The target was a cyclic nucleotide-binding domain-containing protein from Alphaproteobacteria.

Target sequence: MHAILRHFLDTPLQTLRDGEILVAEGERTGRLFALAEGRLEVVRGDTQVAILTEPGSIVGETSVLLDAPHSATVRALGDARVHRVNDGEAFFAERPELGWILARLLARRLNAGTTYLADLKRQVTGAGNELEKVSETLESLLHRQEAAPQTDSARDPGR

Starting minibinder sequence: SSFSSLSSSEKRKLLKEMLSAVKELIAESVVLKSIVQKYADEISSDDDDDDDDEEEKEALLSLIDDDHSELSDIEDFVDDLLSS

Predicted complex (target, then binder):
Amino acid sequence: MHAILRHFLDTPLQTLRDGEILVAEGERTGRLFALAEGRLEVVRGDTQVAILTEPGSIVGETSVLLDAPHSATVRALGDARVHRVNDGEAFFAERPELGWILARLLARRLNAGTTYLADLKRQVTGAGNELEKVSETLESLLHRQEAAPQTDSARDPGR
Amino acid sequence: SSFSSLSSSEKRKLLKEMLSAVKELIAESVVLKSIVQKYADEISSDDDDDDDDEEEKEALLSLIDDDHSELSDIEDFVDDLLSS
């Protein structure tokens, strides 16, 4: 069982039909979701920036943790089921271990974005020679919903 | 295709997209640092292995600080190119 998904096991499941919107760009609902089954697509404007397929993928954590509007629309790609938490702030307050896990994931995502932008700077200065899909990559870096950590790292959470 | 092979309008579009991303990541890094500190403090309260936890917290906070500095340098670089 994914380390993140286990925190959602006693939360209500919500079924989504193909195309049904889970969160809309610009909204601030305070809600948090975890993918249980199926697929979700993440769209900013009219650009698809990610597809979430792994159980335990989290939606809304950035909005709740950073106290910010959703930066992308997330909707079902085919039928999907998600766990729903209506008050994400309270959920994290009762589960600081989960908040720590997600904060580390967000920090790693920030580092990946910084690394990409540093490489892009080198290409702009003529040190590199390949520029492809930059707009899509930049949108993905800013609004990607992080998938749950893949396997068992449960032995030493000090990660 | 390299940056130098882009048209002037393509170069400017890429630099503006890059600047927008940098500014958003800078803002995120500021808030994320406080969040990491908050949750690191909340989970360190008990159980044993303090030294490993403290090193991990310090390493993560240092990484966020390093990212912030790098992003600030990139912002200045792109601003200079857009201004010239």
């Amino acid at each position: 069982m994914h380390a993140i998904l286990r925190h959602f096991l006693d939360t209500p499941l919500q079924t989504l039909r193909d195309g049904e919107i889970l969160v809309a760009e610009g909204e601030r609902t305070g809600r948090l979701f975890a993918l249980a089954e199926g697929r979700l697509e993440v769209v900013r404007g009219d650009t698809q920036v990610a597809i979430l397929t792994e159980p335990g993928s989290i939606v809304g954590e950035t909005s709740v943790l950073l106290d910010a509007p959703h930066s992308a629309t997330v909707r079902a790609l085919g039928d999907a089921r998600v766990h729903r938490v209506n008050d994400g702030e309270a959920f994290f307050a009762e589960r600081p271990e989960l908040g720590w896990i997600l904060a580390r994931l967000l920090a790693r995502r920030l580092n990946a974005g910084t690394t990409y932008l540093a490489d892009l700077k080198r290409q702009v200065t003529g040190a590199g020679n390949e520029l492809e899909k930059v707009s899509e990559t930049l949108e993905s870096l800013l609004h990607r919903q992080e998938a749950a950590p893949q396997t068992d790292s449960a032995r030493d959470p000090g990660r | 295709s390299s940056f130098s092979s882009l048209s002037s309008s393509e170069k400017r579009k890429l630099l503006k997209e890059m600047l927008s991303a940098v500014k958003e990541l800078i803002a995120e890094s500021v808030v994320l640092k406080s969040i990491v500190q908050k949750y690191a403090d909340e989970i360190s309260s008990d159980d044993d292995d303090d030294d490993d936890d403290e090193e991990e917290k310090e390493a993560l906070l240092s990484l966020i600080d390093d990212d912030h500095s790098e992003l600030s340098d990139i912002e200045d670089f792109v601003d200079d190119l857009l201004s010239s």

All structures and binding outcomes described here came from computational prediction, not measurement.

## Variant 1: positions 39, 43 and 60

Tyr39Gly, Ile43Val and Leu60Ile together likely made a looser binder than the starting design, by prediction. The binder's Tyr39 had rested against target Leu65, Pro96, Gly99 and Trp100, whereas glycine, which has no side chain and also destabilizes helices, held none of them. Val43 lost its hold on target Pro96 and Trp100, and Ile60 kept Trp100 and Arg104 but not Ala107. Removing the aromatic ring was plausibly the main cost, and the starting design remained the current lead.

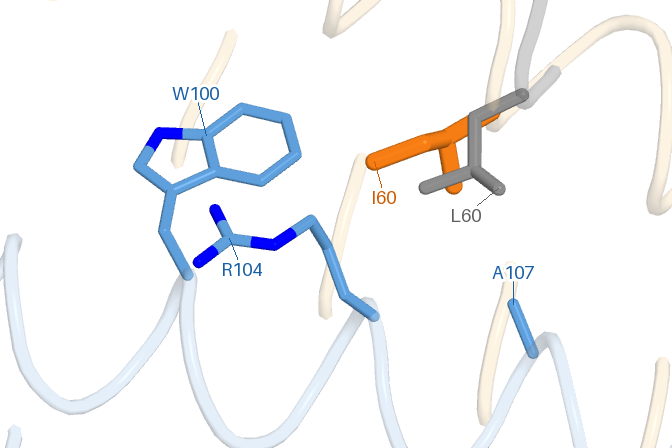
Leu60Ile beside target Trp100, Arg104 and Ala107, with the old side chain gray, the new one orange and target residues blue. These views use one predicted model apiece and draw its polar contacts as dashes; the discussion ignores those that don't recur across predictions.

## Variant 2: positions 43 and 70

The prediction for Ile43Val with Glu70Lys was no change in binding. With Tyr39 present, Val43 retained isoleucine's contacts with target Pro96 and Trp100. Lys70 kept target Thr114 but lost Ala118. Both a smaller side chain at 43 and a reversed charge at 70 thus appeared tolerable, though neither was kept.

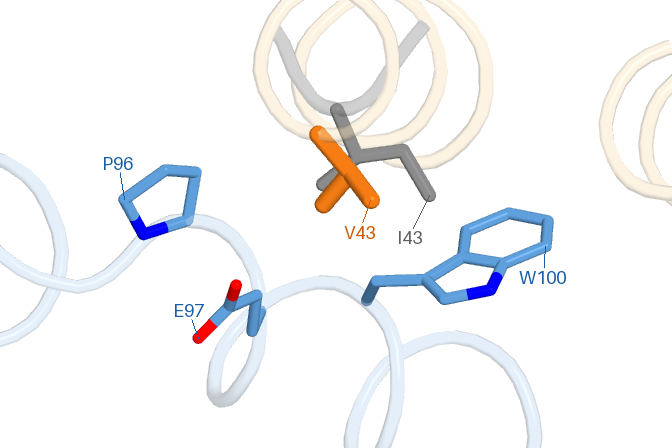
Ile43Val with target Pro96, Glu97 and Trp100.

## Variant 3: positions 31 and 68

Val31Lys with His68Tyr was, in a word, better for predicted binding. Like valine, Lys31 lay against target Leu66, but it added a hydrogen bond to that residue's backbone, as suits a long side chain with a donor at its tip. The binder's Glu28 also gained a salt bridge to target Arg109. Neither histidine nor tyrosine at 68 made a lasting target contact, so lysine was the likelier contributor, although it was not tested alone. This variant became the current lead.

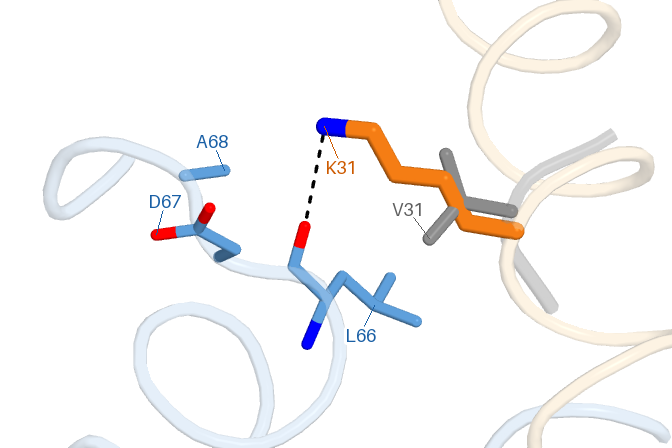
Val31Lys with target Leu66, Asp67 and Ala68.

## Variant 4: positions 18 and 71

As for Met18Phe with Leu71Asn, the binder ended up with far worse predicted binding and a different pose. Met18 had contacted target Leu117 and Leu120, but Phe18 lay elsewhere, by Trp100, Ala103 and Arg104. Leu71 had covered target Thr114, whereas Asn71 hydrogen-bonded to the backbone at target Glu54 and Ser57. A rigid ring and a polar amide may have fitted poorly where flexible, nonpolar side chains had been. Both were discarded.

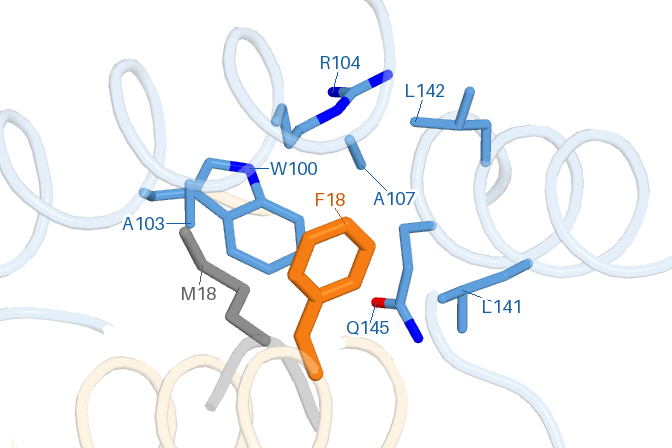
Met18Phe, with the old binder laid onto the new pose, near target Trp100, Ala103, Arg104 and Ala107.

## Variant 5: positions 63 and 67

With Leu63Ala and Asp67Pro installed, the binder was predicted to be much inferior to the current lead. The short Ala63 only grazed target Asn111, which leucine had covered. Pro67 stayed against target Leu110 and Thr114 but lost aspartate's hydrogen bond to Asn111. Both mutations therefore withdrew from the same polar residue, and proline, lacking a backbone NH, may also have distorted the binder's second helix. The pair was dropped.

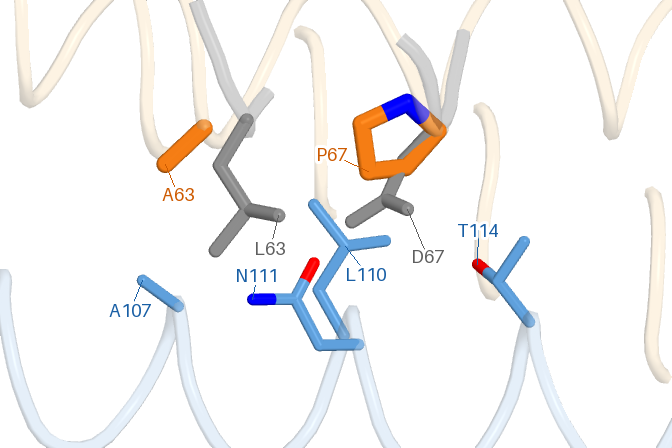
Asp67Pro and Leu63Ala with target Ala107, Leu110, Asn111 and Thr114.

## Variant 6: positions 56 and 70

Modelling placed Glu56Ile with Glu70Tyr far below the current lead, which was retained. Glu56 had lain against target Trp100 and formed a salt bridge with Arg104, whereas uncharged isoleucine merely brushed Trp100. Tyr70 kept target Thr114 and lost Ala118, as lysine had done without penalty. This pointed to the missing salt bridge, although a cost from the bulky tyrosine could not be excluded.

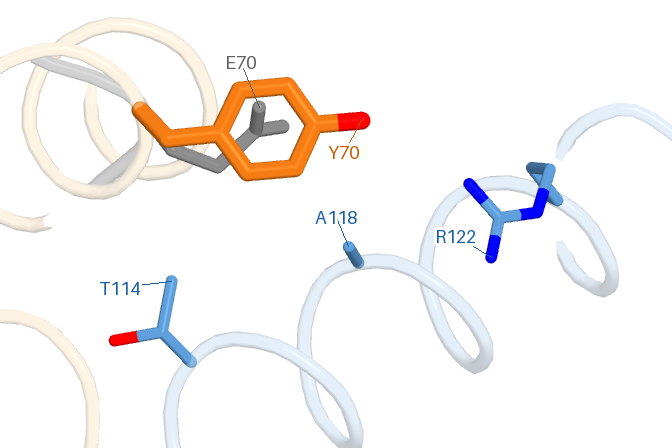
Glu70Tyr with target Thr114, Ala118 and Arg122.

## Variant 7: positions 25, 32 and 60

Leu25Gln, Leu32Ala and Leu60Glu likely made a far looser binder, and the prediction settled on no reliable pose. In the current lead, Leu25 met target Leu110, Gly113 and Leu142; Leu32 met Leu66, Ala103, Leu106, Ala107 and Leu110; and Leu60 met Trp100, Arg104 and Ala107. Substituting polar, small and charged residues presumably stripped too much hydrophobic surface from the interface. The individual costs could not be separated, and none of the mutations was kept.

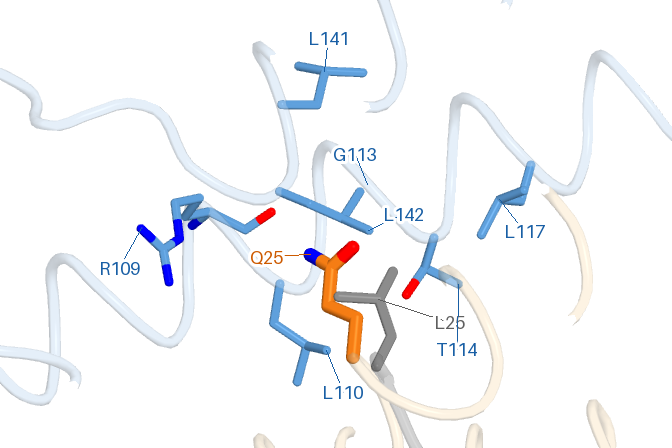
Leu25Gln, with the variant laid onto the earlier design's pose, near target Leu110, Gly113, Leu117 and Leu142.

## Variant 8: positions 3, 17 and 32

The computed verdict on Phe3Tyr, Glu17Leu and Leu32Arg was a loss of binding. Tyr3 preserved the contacts with target Val124 and Leu131, while Leu17 exchanged a hydrogen bond to Ser135 for packing against Leu138. Arg32 hydrogen-bonded to target Gln145 and the Leu106 backbone, but gave up most of leucine's nonpolar contacts and brought its positive charge close to target Arg109. The new bonds apparently did not compensate, and the current lead stood.

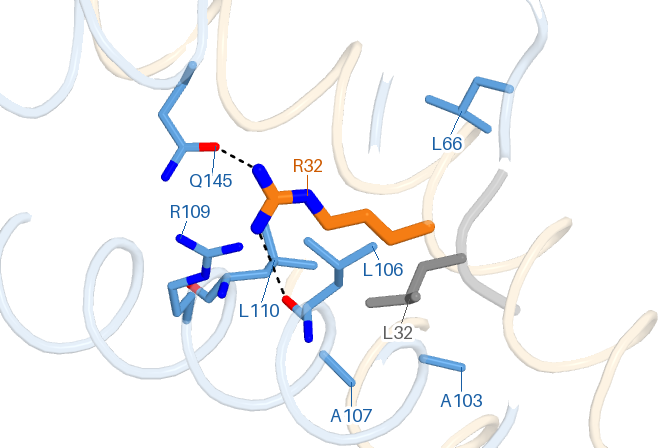
Leu32Arg with target Leu66, Leu106, Arg109, Leu110 and Gln145.

## Variant 9: positions 32 and 67

Leu32His with Asp67Pro could be summed up as much worse for predicted binding, and was set aside. Of the hydrophobic patch that leucine had filled, the more polar His32 reached only target Leu106. Pro67 again lost the hydrogen bond to target Asn111. Both proline variants had thus fared very poorly, though each carried another potentially damaging mutation.

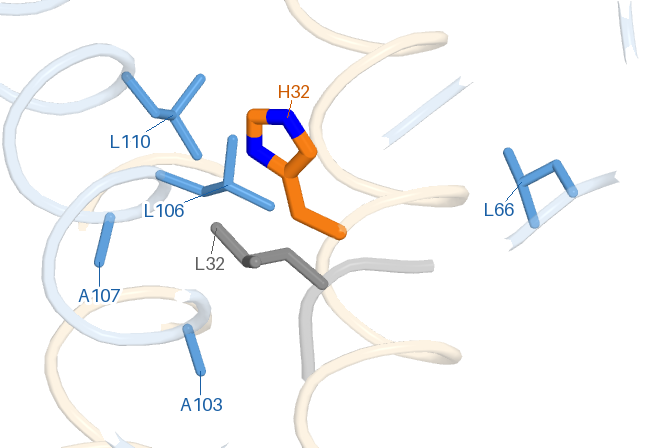
Leu32His with target Leu66, Ala103, Leu106, Ala107 and Leu110.

## Variant 10: positions 3 and 17

As for Phe3Tyr with Glu17Ile, the binder was predicted to bind about as well as before, and the current lead was unchanged. Tyr3 covered target Val124 and Leu131 as phenylalanine had. Ile17 touched target Ser135 without glutamate's hydrogen bond, which therefore seemed dispensable. This strengthened the inference that Arg32 had been the main liability in variant 8.

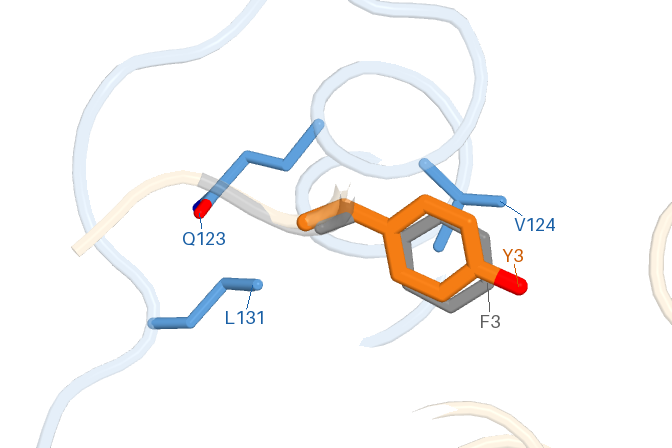
Phe3Tyr with target Gln123, Val124 and Leu131.

## Variant 11: positions 25, 28 and 71

With Leu25Val, Glu28Asp and Leu71Val in place, the model indicated a much inferior binder that could not be positioned with confidence. Each mutation kept its residue's chemical character but shortened its reach. Leu25 had extended to target Leu110, Gly113 and Leu142, Glu28 to Leu66 and Arg109, and Leu71 to Thr114. Length may therefore have mattered, as might the weaker helix-forming tendency of valine and aspartate. The variant was rejected.

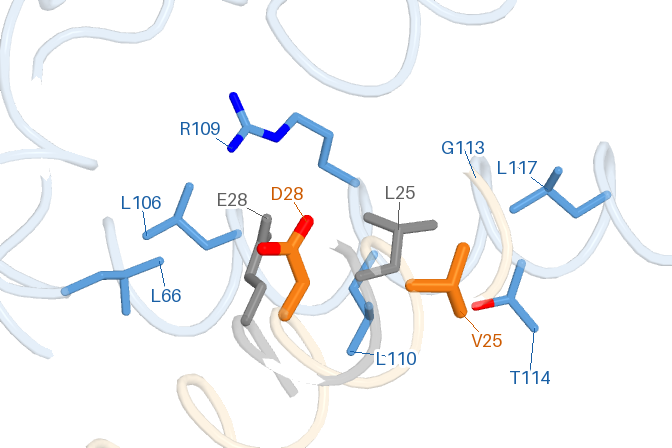
Leu25Val and Glu28Asp, with the variant laid onto the earlier design's pose, near target Leu66, Arg109, Leu110 and Gly113.

## Variant 12: positions 3, 24 and 43

Phe3Lys, Glu24Trp and Ile43Leu ranked below the current lead in predicted binding and were not adopted. The pose shifted, and Lys3 lost the aromatic ring's contacts with target Val124 and Leu131. Glu24 had only skimmed target Leu142 and His143, whereas Trp24 settled against Val42, Val49 and Ala50. Leu43 kept target Trp100 but lost Pro96 and Glu97. The tryptophan's new contacts seemingly failed to offset the loosening at both ends of the interface.

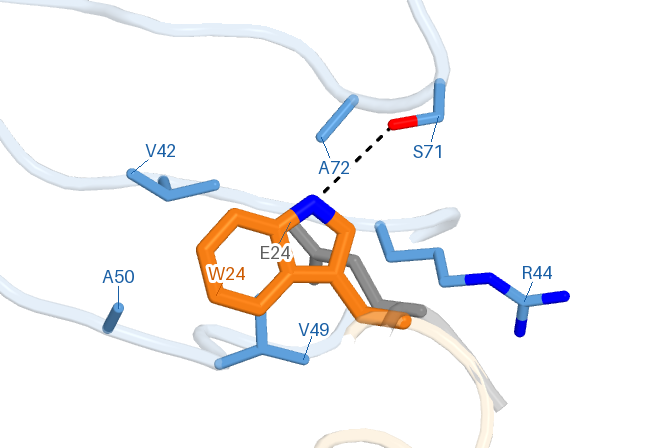
Glu24Trp, with the old binder laid onto the new pose, near target Val42, Val49 and Ala50.

## Variant 13: positions 42 and 70

Glu42Tyr with Glu70His likely left the modelled complex neither tighter nor looser, so the current lead stayed. Tyr42 met target Pro96 just as glutamate had, and the larger ring gained no new partner. His70 lost target Ala118 and scarcely reached Thr114, again suggesting that glutamate's contacts there contributed little.

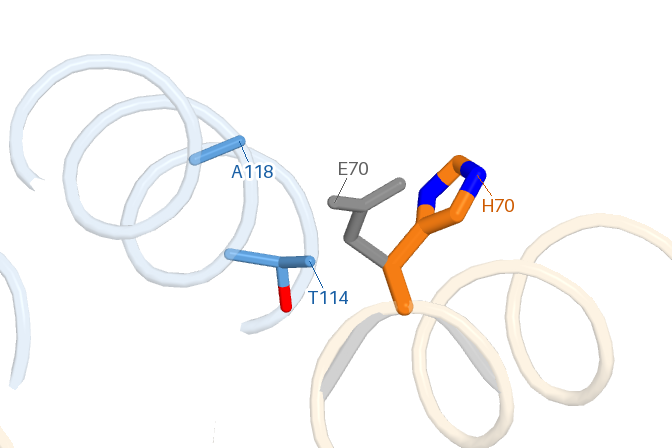
Glu70His with target Thr114 and Ala118.

## Variant 14: positions 57 and 73

The predicted effect of Lys57Gln with Asp73Glu was no change, and neither was carried forward. Gln57 lay more firmly against target Trp100 than lysine had, while Glu73 lost aspartate's faint contact with Lys121. Both positions appeared peripheral enough to accept an exchange of polar side chains.

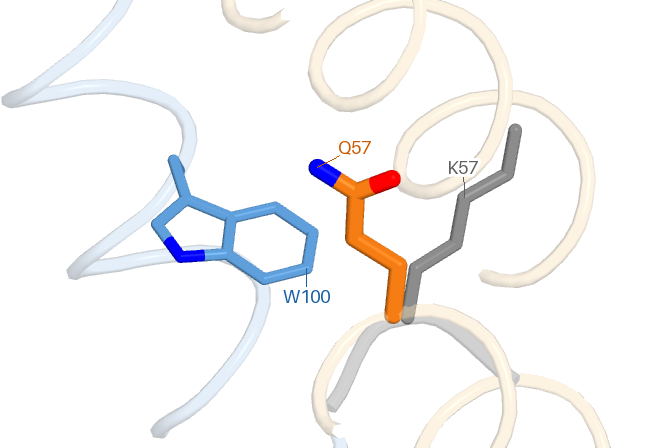
Lys57Gln with target Trp100.

## Variant 15: positions 25 and 39

Leu25Tyr with Tyr39Met was, in a word, worse for predicted binding. Tyr25 retained target Leu110 and Gly113 but exchanged Leu142 for Leu141. Met39 kept target Gly99 and Trp100 while losing Leu65 and Pro96, suggesting that a slender chain could not span the surface covered by the ring. Either mutation may have been responsible, and the current lead was kept.

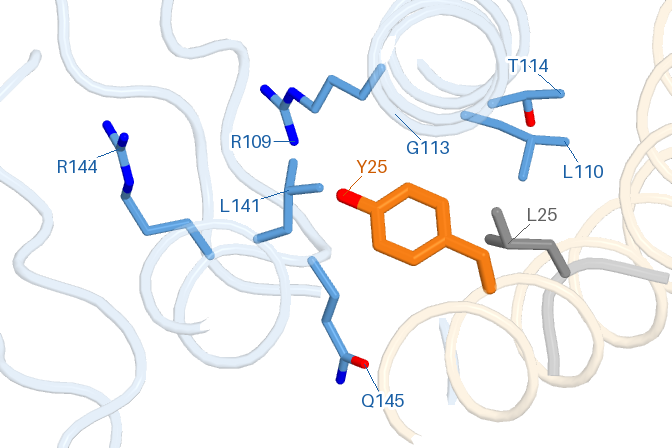
Leu25Tyr with target Arg109, Leu110, Gly113 and Leu141.

## Variant 16: positions 35, 52 and 60

As for Ile35Val, Asp52Glu and Leu60Val, the binder ended up with better predicted binding, and this variant became the current lead. Ile35 had only grazed target Leu65, Leu66 and Ala103, whereas Val35 sat against Leu65. Val60 kept target Trp100 and Arg104 but lost Ala107, and neither acidic residue at 52 held a target contact. The binder's Lys57 also closed onto Trp100, and Ser1 formed a backbone hydrogen bond with target Leu131. Smaller side chains may have let the helices seat more closely, but the contacts did not clearly explain the gain or identify its source.

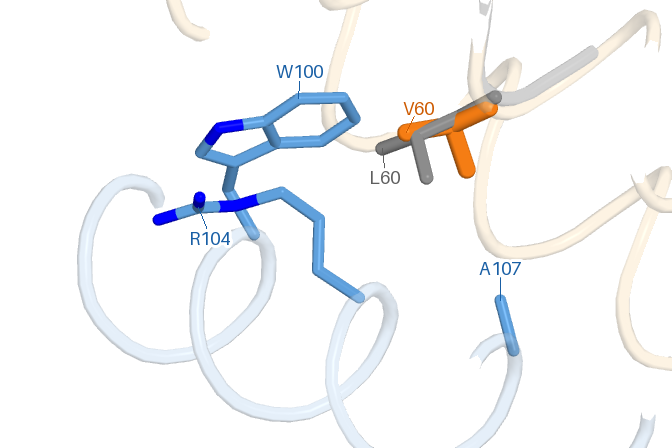
Leu60Val with target Trp100, Arg104 and Ala107.

## The resulting design

The best design was variant 16, which carried Val31Lys, His68Tyr, Ile35Val, Asp52Glu and Leu60Val. It was predicted to bind far better than the starting design, with a confidently modelled interface.

Final sequence: SSFSSLSSSEKRKLLKEMLSAVKELIAESVKLKSVVQKYADEISSDDDDDDEDEEEKEAVLSLIDDDYSELSDIEDFVDDLLSS

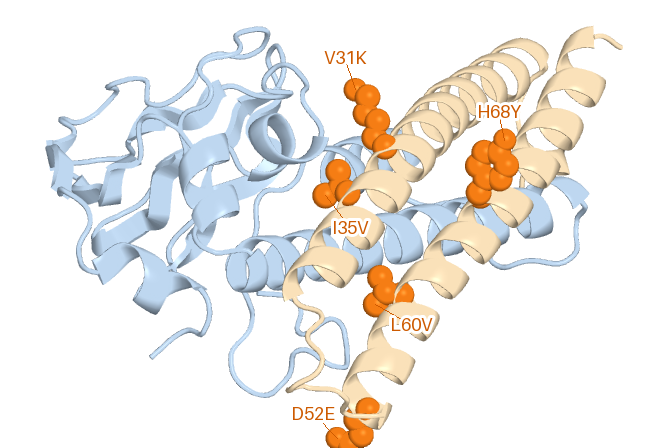
The whole final complex, with the target pale blue, the binder pale orange and side chains differing from the start as orange spheres.

## What the target favored

Because mutations were always combined, the preferences at single positions remained inferences. The predictions favored a hydrophobic core facing the target's helical surface from Trp100 to Val124. It centred on the binder's Leu25 and Leu32, on either side of target Leu110, supported by Met18 against Leu117 and Leu71 against Thr114. Aromatic rings suited both ends, with Tyr39 by target Leu65, Pro96 and Trp100, and phenylalanine or tyrosine at position 3 by Val124 and Leu131. Compact valines fitted positions 35 and 60.

Around this core, the models favored the binder's Glu28 and Glu56 paired with target Arg109 and Arg104, and Asp67 hydrogen-bonded to Asn111. Lysine suited position 31 beside target Leu66, although its hydrogen bond did not persist in the final model. Binder positions 17, 42, 57, 70 and 73 accepted at least some substitutions.

The predictions argued against shrinking, enlarging or adding polarity to the leucine at 25, and against small, polar or positive residues at 32. They also disfavored removing the rings at 3 and 39, shortening or neutralizing the salt-bridging glutamates, and placing proline at 67.